# Side-chain swaps in a minibinder against an HscB domain protein

The target is the co-chaperone HscB C-terminal oligomerisation domain-containing protein of *Dreissena polymorpha*.

Target sequence: MALPHSFDIDINNLTKLYKDLQWKLHPDKFSQKSKEEQTHAAIQSSFINKAYFTLLKPLSRGLYLLELQGNPVDEKNTSVDPEFLMEIMEINEDVIEVASKSVVLTEIENVNRSKMDACIKLISKAFKEDDILVAKEQLVKLKYYSKVDDTIKDVHRSKMG

Starting binder: QKKKEEKERKEEEREPFRFVFLFLARLSQRNGDGDGDDDERKRKRREVIDMILRVLDYSLEEQ

The two are predicted to dock like this:
Amino acid sequence: MALPHSFDIDINNLTKLYKDLQWKLHPDKFSQKSKEEQTHAAIQSSFINKAYFTLLKPLSRGLYLLELQGNPVDEKNTSVDPEFLMEIMEINEDVIEVASKSVVLTEIENVNRSKMDACIKLISKAFKEDDILVAKEQLVKLKYYSKVDDTIKDVHRSKMG
Amino acid sequence: QKKKEEKERKEEEREPFRFVFLFLARLSQRNGDGDGDDDERKRKRREVIDMILRVLDYSLEEQ
Repeated sequence: MALPHSFDIDINNLTKLYKDLQWKLHPDKFSQKSKEEQTHAAIQSSFINKAYFTLLKPLSRGLYLLELQGNPVDEKNTSVDPEFLMEIMEINEDVIEVASKSVVLTEIENVNRSKMDACIKLISKAFKEDDILVAKEQLVKLKYYSKVDDTIKDVHRSKMG
Repeated sequence: QKKKEEKERKEEEREPFRFVFLFLARLSQRNGDGDGDDDERKRKRREVIDMILRVLDYSLEEQ
């Protein structure tokens, strides 16, 4: 197994590597180069962007790591406790009910992010222990909480009034 | 199973995104060795950057 520790990464180091790579590939560095060289650098930059942003978020990082191991997450093959689905439904109902109250909505957002952090800790442990089933289960849970987080962010931005 | 391992290695070599992802992930692992000397860290980073670009070039040439 070539990837047992790849889930736990140093985001600051990753971001520094990313910035250094993109600095070397910046179009301004290639203005005096051939068109072919400019195109090649842009293609390199594109793959580095995709890899960086996939690694930056724990959800996409974990999902892709399992995919590379031959264990892709498939929600129809990964059961989720009905009580968890009820929890998600209740959080979404609360978000709708308090959408116009920014302070209360921020409180729901903070609680939801704590649940996301708890999932991330369990995913990290699952990768260290090579526990594929727990990693899949917690990544599915993280996906649901992440959708709630996206909804809350959209409500904040749209502000219905 | 050498045949299965070779097939998986070829598939990884045919996908530049996979190679960049894996190298960035491995080189950004938490609790890496030698993290504490600023001069050595800067030198390692430059070597890593050059290596990533070379691996990406090889992967793109196989496309």

All structures and binding effects described here are predicted by computation, not measured in a laboratory.

## The hydrophobic faces of the binder helices

Step 1 makes the swaps F17Y, L24E and L53M in the starting binder, the current lead. On helix 1, F17 lies against target F47, K50, A51, T54 and Y64, and L24 against target L14 and L55; on helix 2, L53 meets target L21, K24 and L25. Introducing them gives a steep decline in predicted binding. No reliable complex emerges, but burying glutamate among leucines is a likely cost.

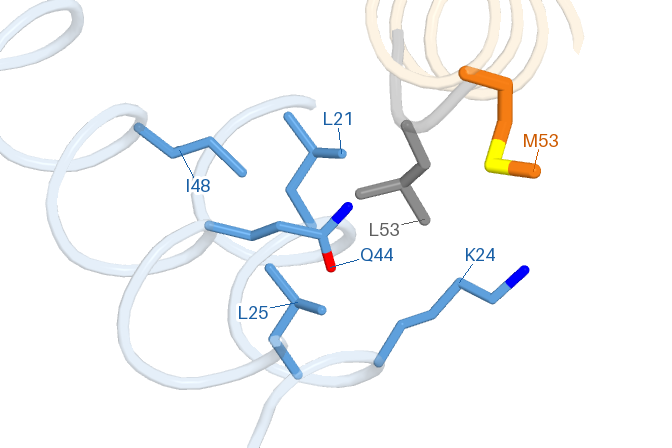
L53M overlaid on the earlier pose near target L21, K24 and L25, with the old side chain gray, the new one orange and target residues blue. Dashes in these pictures mark polar contacts in a single prediction; only those that persist from model to model count as bonds in the text.

Step 2 pairs F21Y with D57E. Binder F21 nestles among target T54, L55, Y64, L65 and L68, while D57 hydrogen-bonds to target H40 and Q44. The modelled association seems to deteriorate sharply. The binder's position becomes uncertain; the leucine-rich patch may offer a tyrosine hydroxyl no partner.

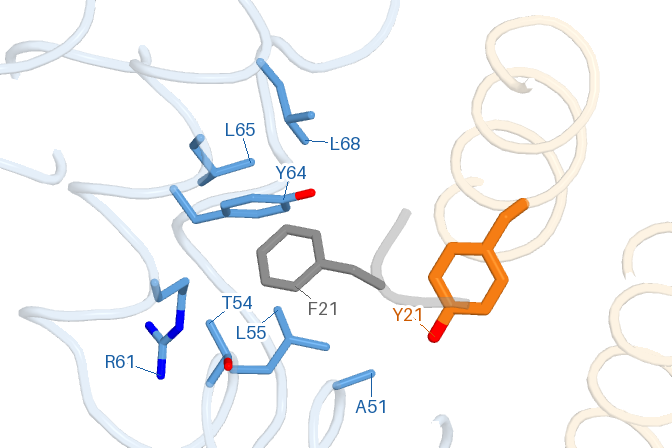
F21Y overlaid on the earlier pose, with target L55, Y64, L65 and L68.

Step 3 combines F21L, R45D and L53I, altering two of those packed positions and an arginine that grazes target L17 and D20. In short, the prediction is much worse. Without a dependable structure, lost aromatic surface and repulsion from target D20 both remain plausible causes.

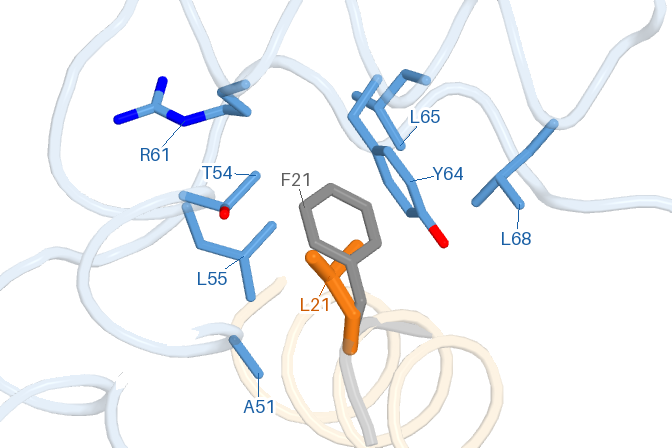
F21L with target T54, L55, Y64 and L68.

Step 4 tries L22F, S28F and R30L. Binder L22 touches target L68, S28 touches target L14 and pairs backbones with D10, and R30 hydrogen-bonds to the target backbone at D8 and I9. The variant is predicted to bind far less strongly. Its contacts are unresolved, though phenylalanine at position 28 could crowd the closely apposed backbones.

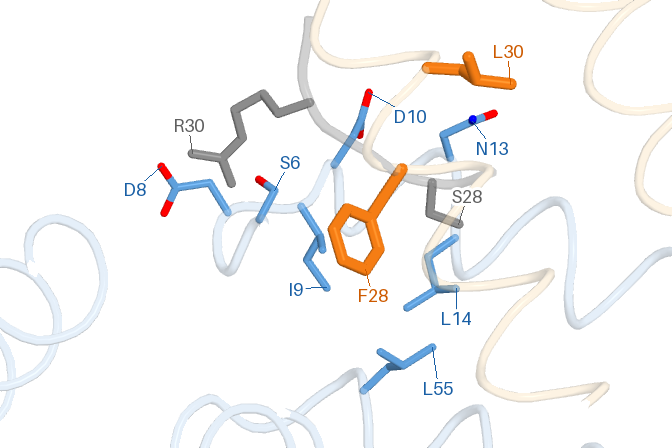
S28F and R30L with target D8, I9, D10 and L14.

Step 5 changes both interface phenylalanines through F17M and F21Q, and adds L60T where leucine meets target H40, I43 and F47. The computed effect is to reduce binding greatly. No trustworthy pose remains, perhaps because all three swaps give up hydrophobic surface.

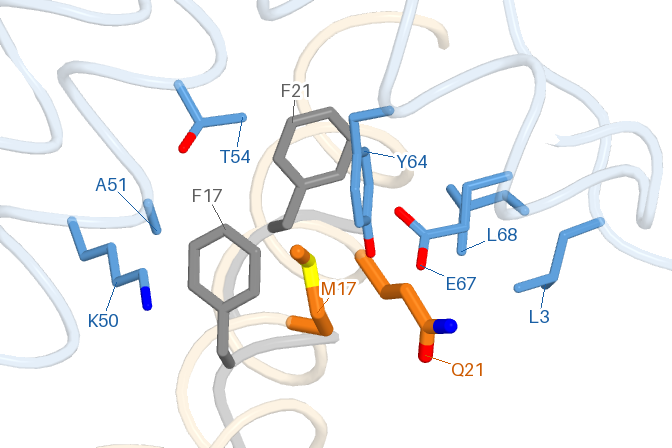
F21Q and F17M with target K50, T54, Y64 and L68.

Step 6 repeats F21L with D50Q and L56S. Binder D50 forms a salt bridge with target K24, and L56 rests on target Q44, F47 and I48. Compared with the current lead, this set is predicted to reduce affinity severely. Its geometry is uncertain, but every replacement of F21 has accompanied a large loss, implicating the ring without isolating it.

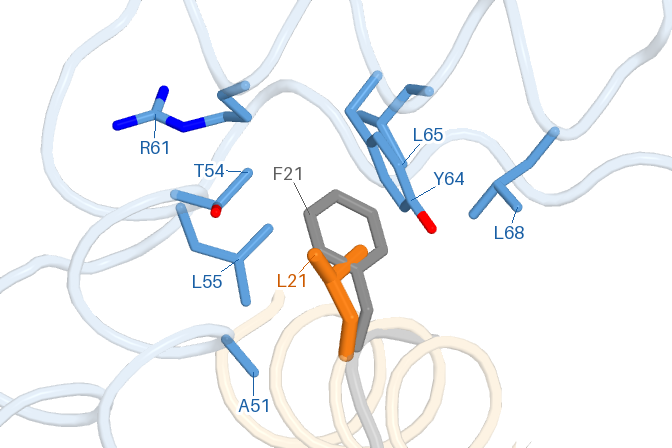
F21L with target A51, L55, Y64 and L65.

## The end of helix 1 and the target's N-terminal loop

Step 7 makes L22G, L24E and A25Q, at positions that together cover target L14, L55 and L68. Introducing them brings a large drop in predicted binding. The binder finds no settled position; glycine may destabilize its helix, while the polar pair would suit the target leucines poorly.

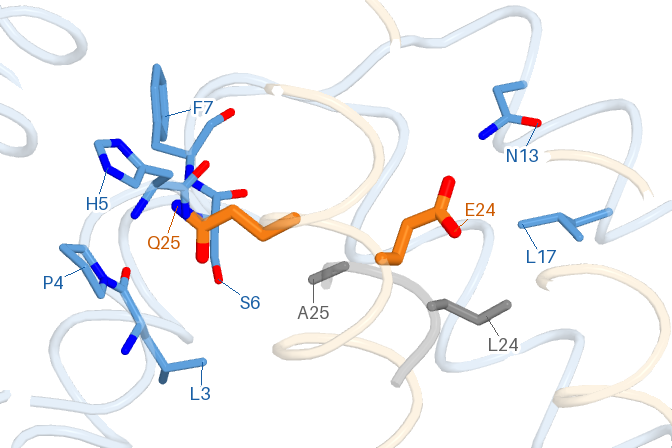
L24E and A25Q overlaid on the earlier pose, with target H5, S6, N13 and L17.

Step 8 combines A25I, R26L and D50S. Binder A25 touches target L55, R26 brushes target A2, and D50 pairs with target K24. The modelled association seems to weaken drastically. No clear interface is available to inspect, but an awkward β-branched side chain at position 25 or the missing salt bridge could contribute.

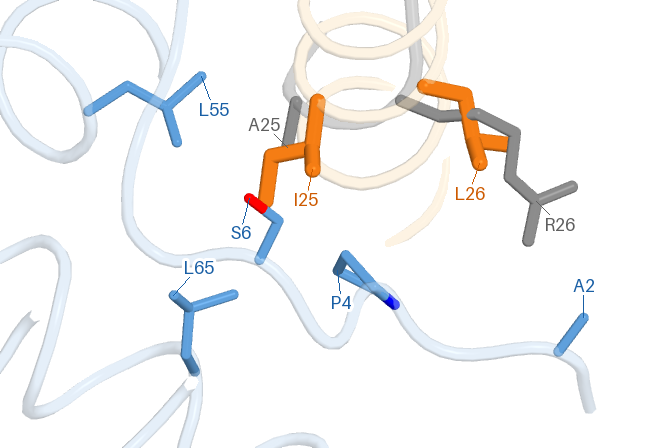
A25I and R26L with target A2, P4, S6 and L55.

Step 9 pairs L22W, where leucine meets target L68, with Q29N, where glutamine rests on target H5 and S6. Put briefly, predicted binding is far worse. The complex is poorly defined, so excess bulk at position 22 is only a possible explanation.

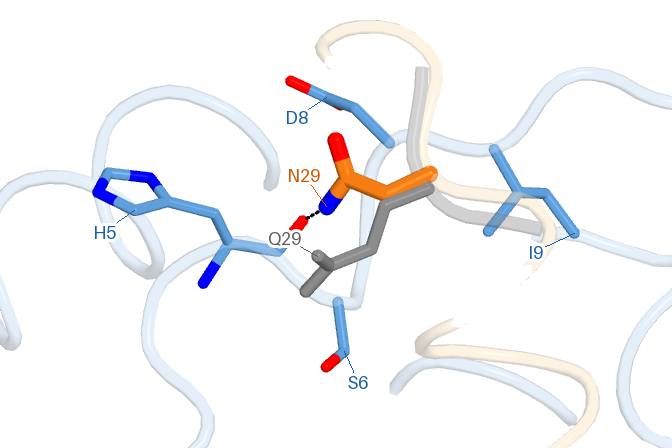
Q29N with target H5, S6, D8 and I9.

Step 10 makes L24M and S28A in two residues that both touch target L14. The variant is predicted to bind about as strongly, and the lead stays unchanged. Binder M24 reaches target L14, L17, Y18, L21 and Y52 but leaves L55, while A28 adds target I9 and keeps the backbone bond to D10. Hydrogen bonds to target N13 and H40 disappear elsewhere, possibly offsetting the wider packing.

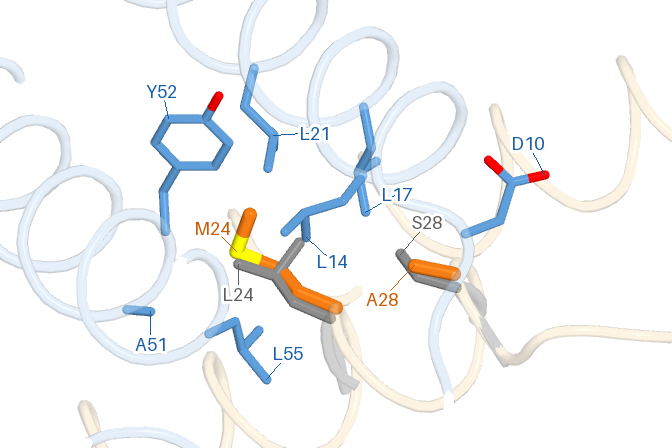
L24M and S28A with target D10, L14, L17 and Y52.

Step 11 tries L27Q, S28L and Q29L, a stretch whose backbone bonds to target N13 and D10 and which rests against target H5, S6 and L14. The computed effect is a major reduction in binding. New contacts cannot be assigned, but position 28 may be short of room: alanine is tolerated, whereas leucine and phenylalanine accompany large losses.

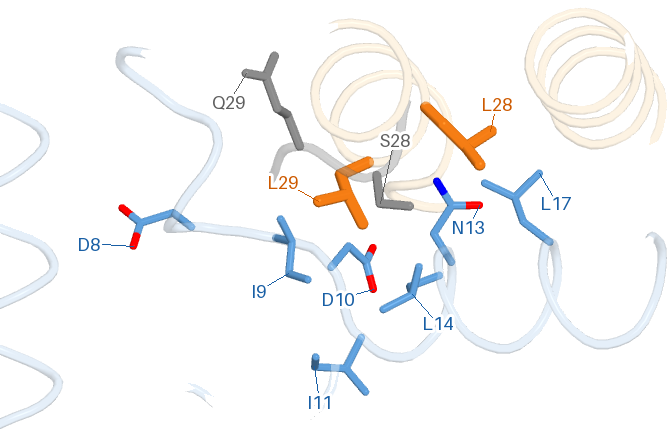
S28L and Q29L overlaid on the earlier pose, with target I9, D10, N13 and L14.

Step 12 combines A25L, Q29N and I52M. Binder A25 meets target L55, Q29 meets target H5 and S6, and I52 meets target L21. The set is predicted to enhance affinity and becomes the current lead. Binder L25 now spans target H5, I9 and L55, and N29 touches target I9 and hydrogen-bonds to the backbone of D8 and D10. Binder M52 stays on target L21, while S28 loses its bond to target D10. Fuller packing and an amide suited to exposed loop backbone may explain the gain. Since Q29N is accommodated here, L22W becomes the likelier problem in step 9.

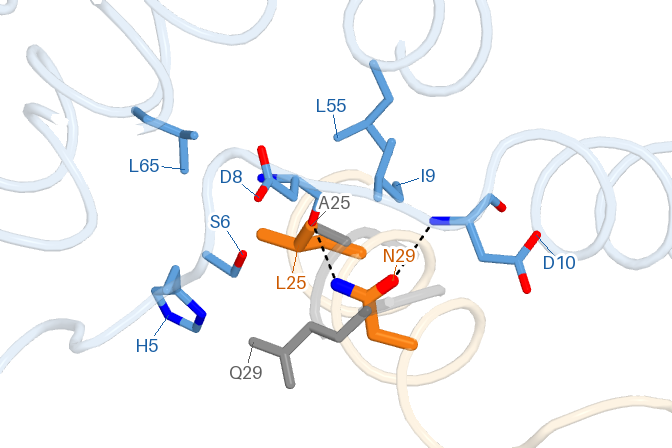
Q29N and A25L with target H5, D8, I9, D10 and L55.

## Helix 2 and the interface rim

Step 13 reverses two charges with R46E and E61K. Binder R46 has no persistent partner, while E61 touches target H40 close to the like-charged target E36. Introducing the pair improves predicted binding, and both swaps are carried forward. Binder E46 forms a salt bridge with target K24, and K61 keeps the contact with target H40. Added attraction, relieved repulsion or both probably account for the gain.

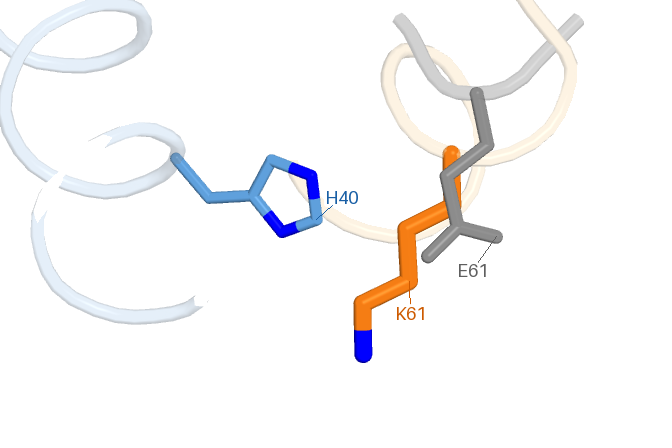
E61K with target H40.

Step 14 makes N31M, I49D and L60T. In the current lead, N31 skims target D10 and N13, I49 lies on target L17, L21 and K24, and L60 on target I43 and F47. The modelled association seems to deteriorate. Binder M31 settles on target N13, but D49 and T60 make only glancing contact, and N29 loses its hold on the target loop. Shorter, polar side chains probably cannot replace the packing along helix 2.

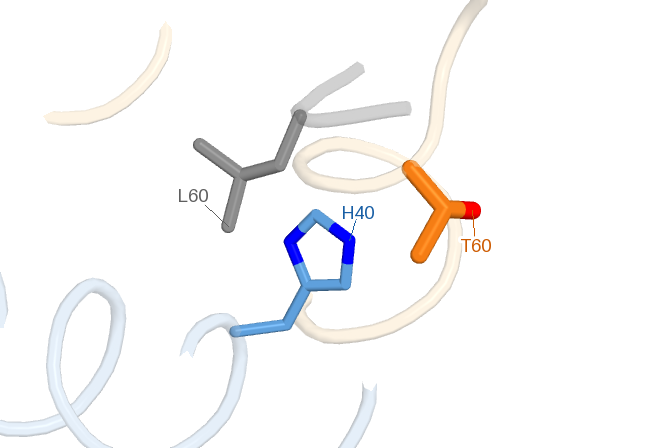
L60T with target H40, the old binder overlaid on the new pose.

Step 15 tries P16W, I49Y and K61Q. Binder P16 touches target F47, I49 occupies the same leucine patch, and K61 touches target H40. In a word, the prediction is worse. Binder W16 gains no new partner, Y49 loses target L17, and Q61 lets go of target H40. Contacts also shift around the target loop, so thinner packing is only one candidate cause.

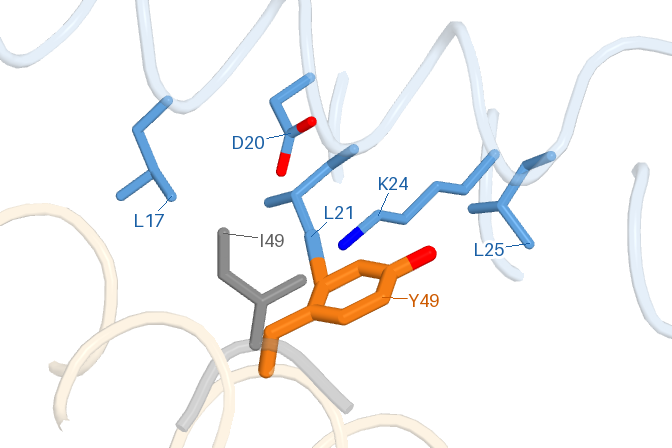
I49Y with target L17, D20, L21 and K24.

## The central patch and its edges

Step 16 pairs F17H with L60A, changing two residues that both contact target F47. The variant is expected to bind less strongly. Binder H17 retains target K50, A51 and Y64 but loses F47 and T54, A60 makes no lasting contact, and binder D50 loses its salt bridge. Reduced hydrophobic coverage probably outweighs new hydrogen bonds to target Y64 and H40.

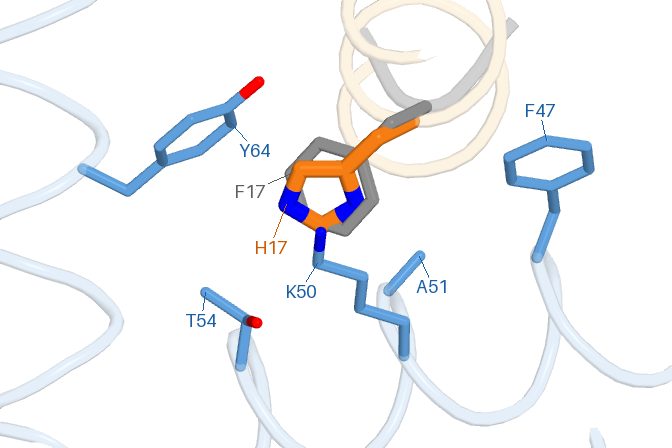
F17H with target F47, K50, A51, T54 and Y64.

Step 17 combines V20D, L27V and L60Q. Binder V20 sits on target F47, I48 and A51, L27 on target L17, and L60 on target I43 and F47. The computed effect is to cut binding sharply. No credible arrangement results; placing aspartate against such a nonpolar surface is the leading suspect.

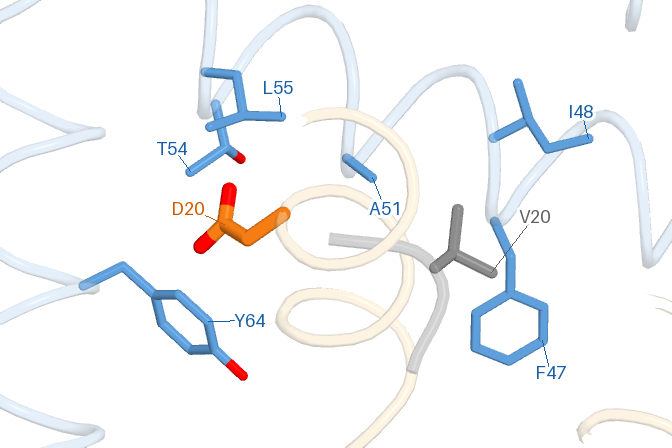
V20D overlaid on the earlier pose, with target F47, I48 and A51.

Step 18 makes R18I, L24Y and N31T. Binder R18 touches target L68, L24 is enclosed by target L14, L17, A51, Y52 and L55, and N31 is peripheral. These swaps are predicted to reduce affinity greatly. The pose is unreliable, but a pocket that accepts leucine or flexible methionine may not fit a rigid, polar-tipped ring.

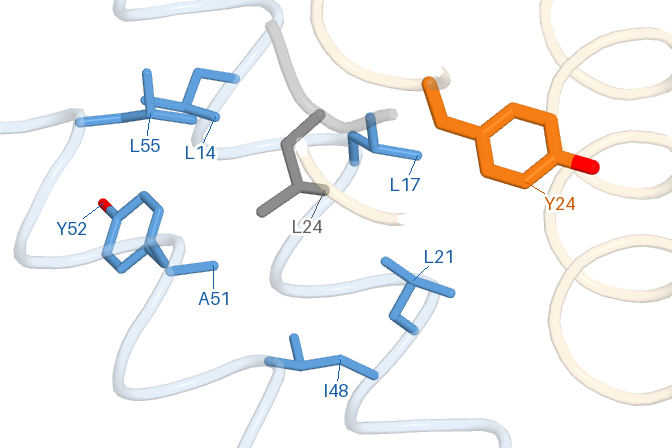
L24Y overlaid on the earlier pose, with target L14, L17, Y52 and L55.

Step 19 tries P16M, L27I and D57L. Binder P16 meets target F47, L27 meets target L17, and D57 by now only grazes target H40 and Q44. Introducing them improves predicted binding, and all three are kept. Binder M16 and I27 retain the same partners, L57 rests against target H40, and L60 trades target F47 for H40. Covering the histidine ring may be worth more than a loose polar contact, though no swap is tested alone.

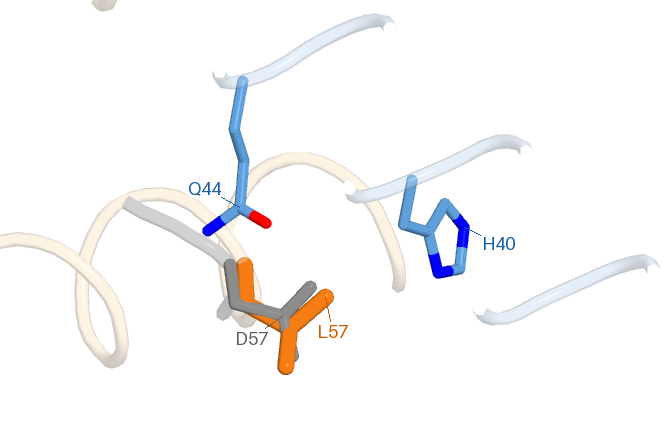
D57L with target H40 and Q44.

## The whole interface

The best design comes from step 19 and carries P16M, A25L, L27I, Q29N, R46E, I52M, D57L and E61K. It is predicted to bind far better than the starting binder, with a well-defined modelled interface.

Final binder: QKKKEEKERKEEEREMFRFVFLFLLRISNRNGDGDGDDDERKRKREEVIDMMLRVLLYSLKEQ

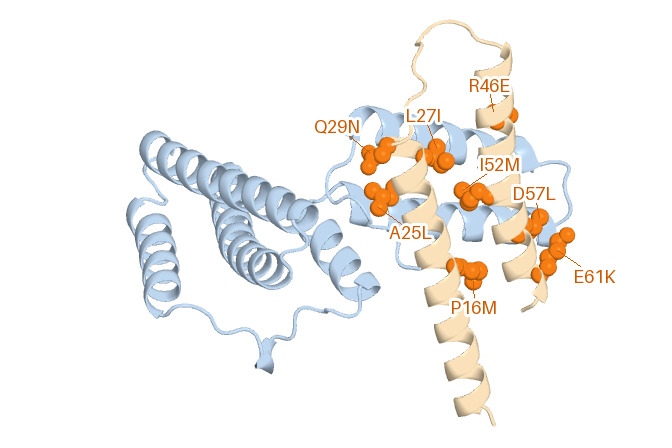
The final complex, with the target pale blue, the binder pale orange and side chains that differ from the start as orange spheres.

The predictions favor a hydrophobic core on binder helix 1: phenylalanines at 17 and 21 over target F47, T54, L55 and Y64, valine at 20, and leucine or methionine at 24. Beside the target's N-terminal loop, they favor leucine at 25, a small residue at 28 and asparagine at 29 to bond with the backbone.

On helix 2, they favor aliphatic residues at 49 and 53 against target L21, acids at 46 and 50 for target K24, and leucines at 57 and 60 around target H40. Lysine appears to suit position 61, where glutamate lay near target E36.

Because the swaps always come in groups, each preference is an inference. Taken together, the predictions argue against acids at binder positions 20, 24 and 49, bulky rings at 22, 24 and 28, small or polar residues at 60, and replacing F17 or F21.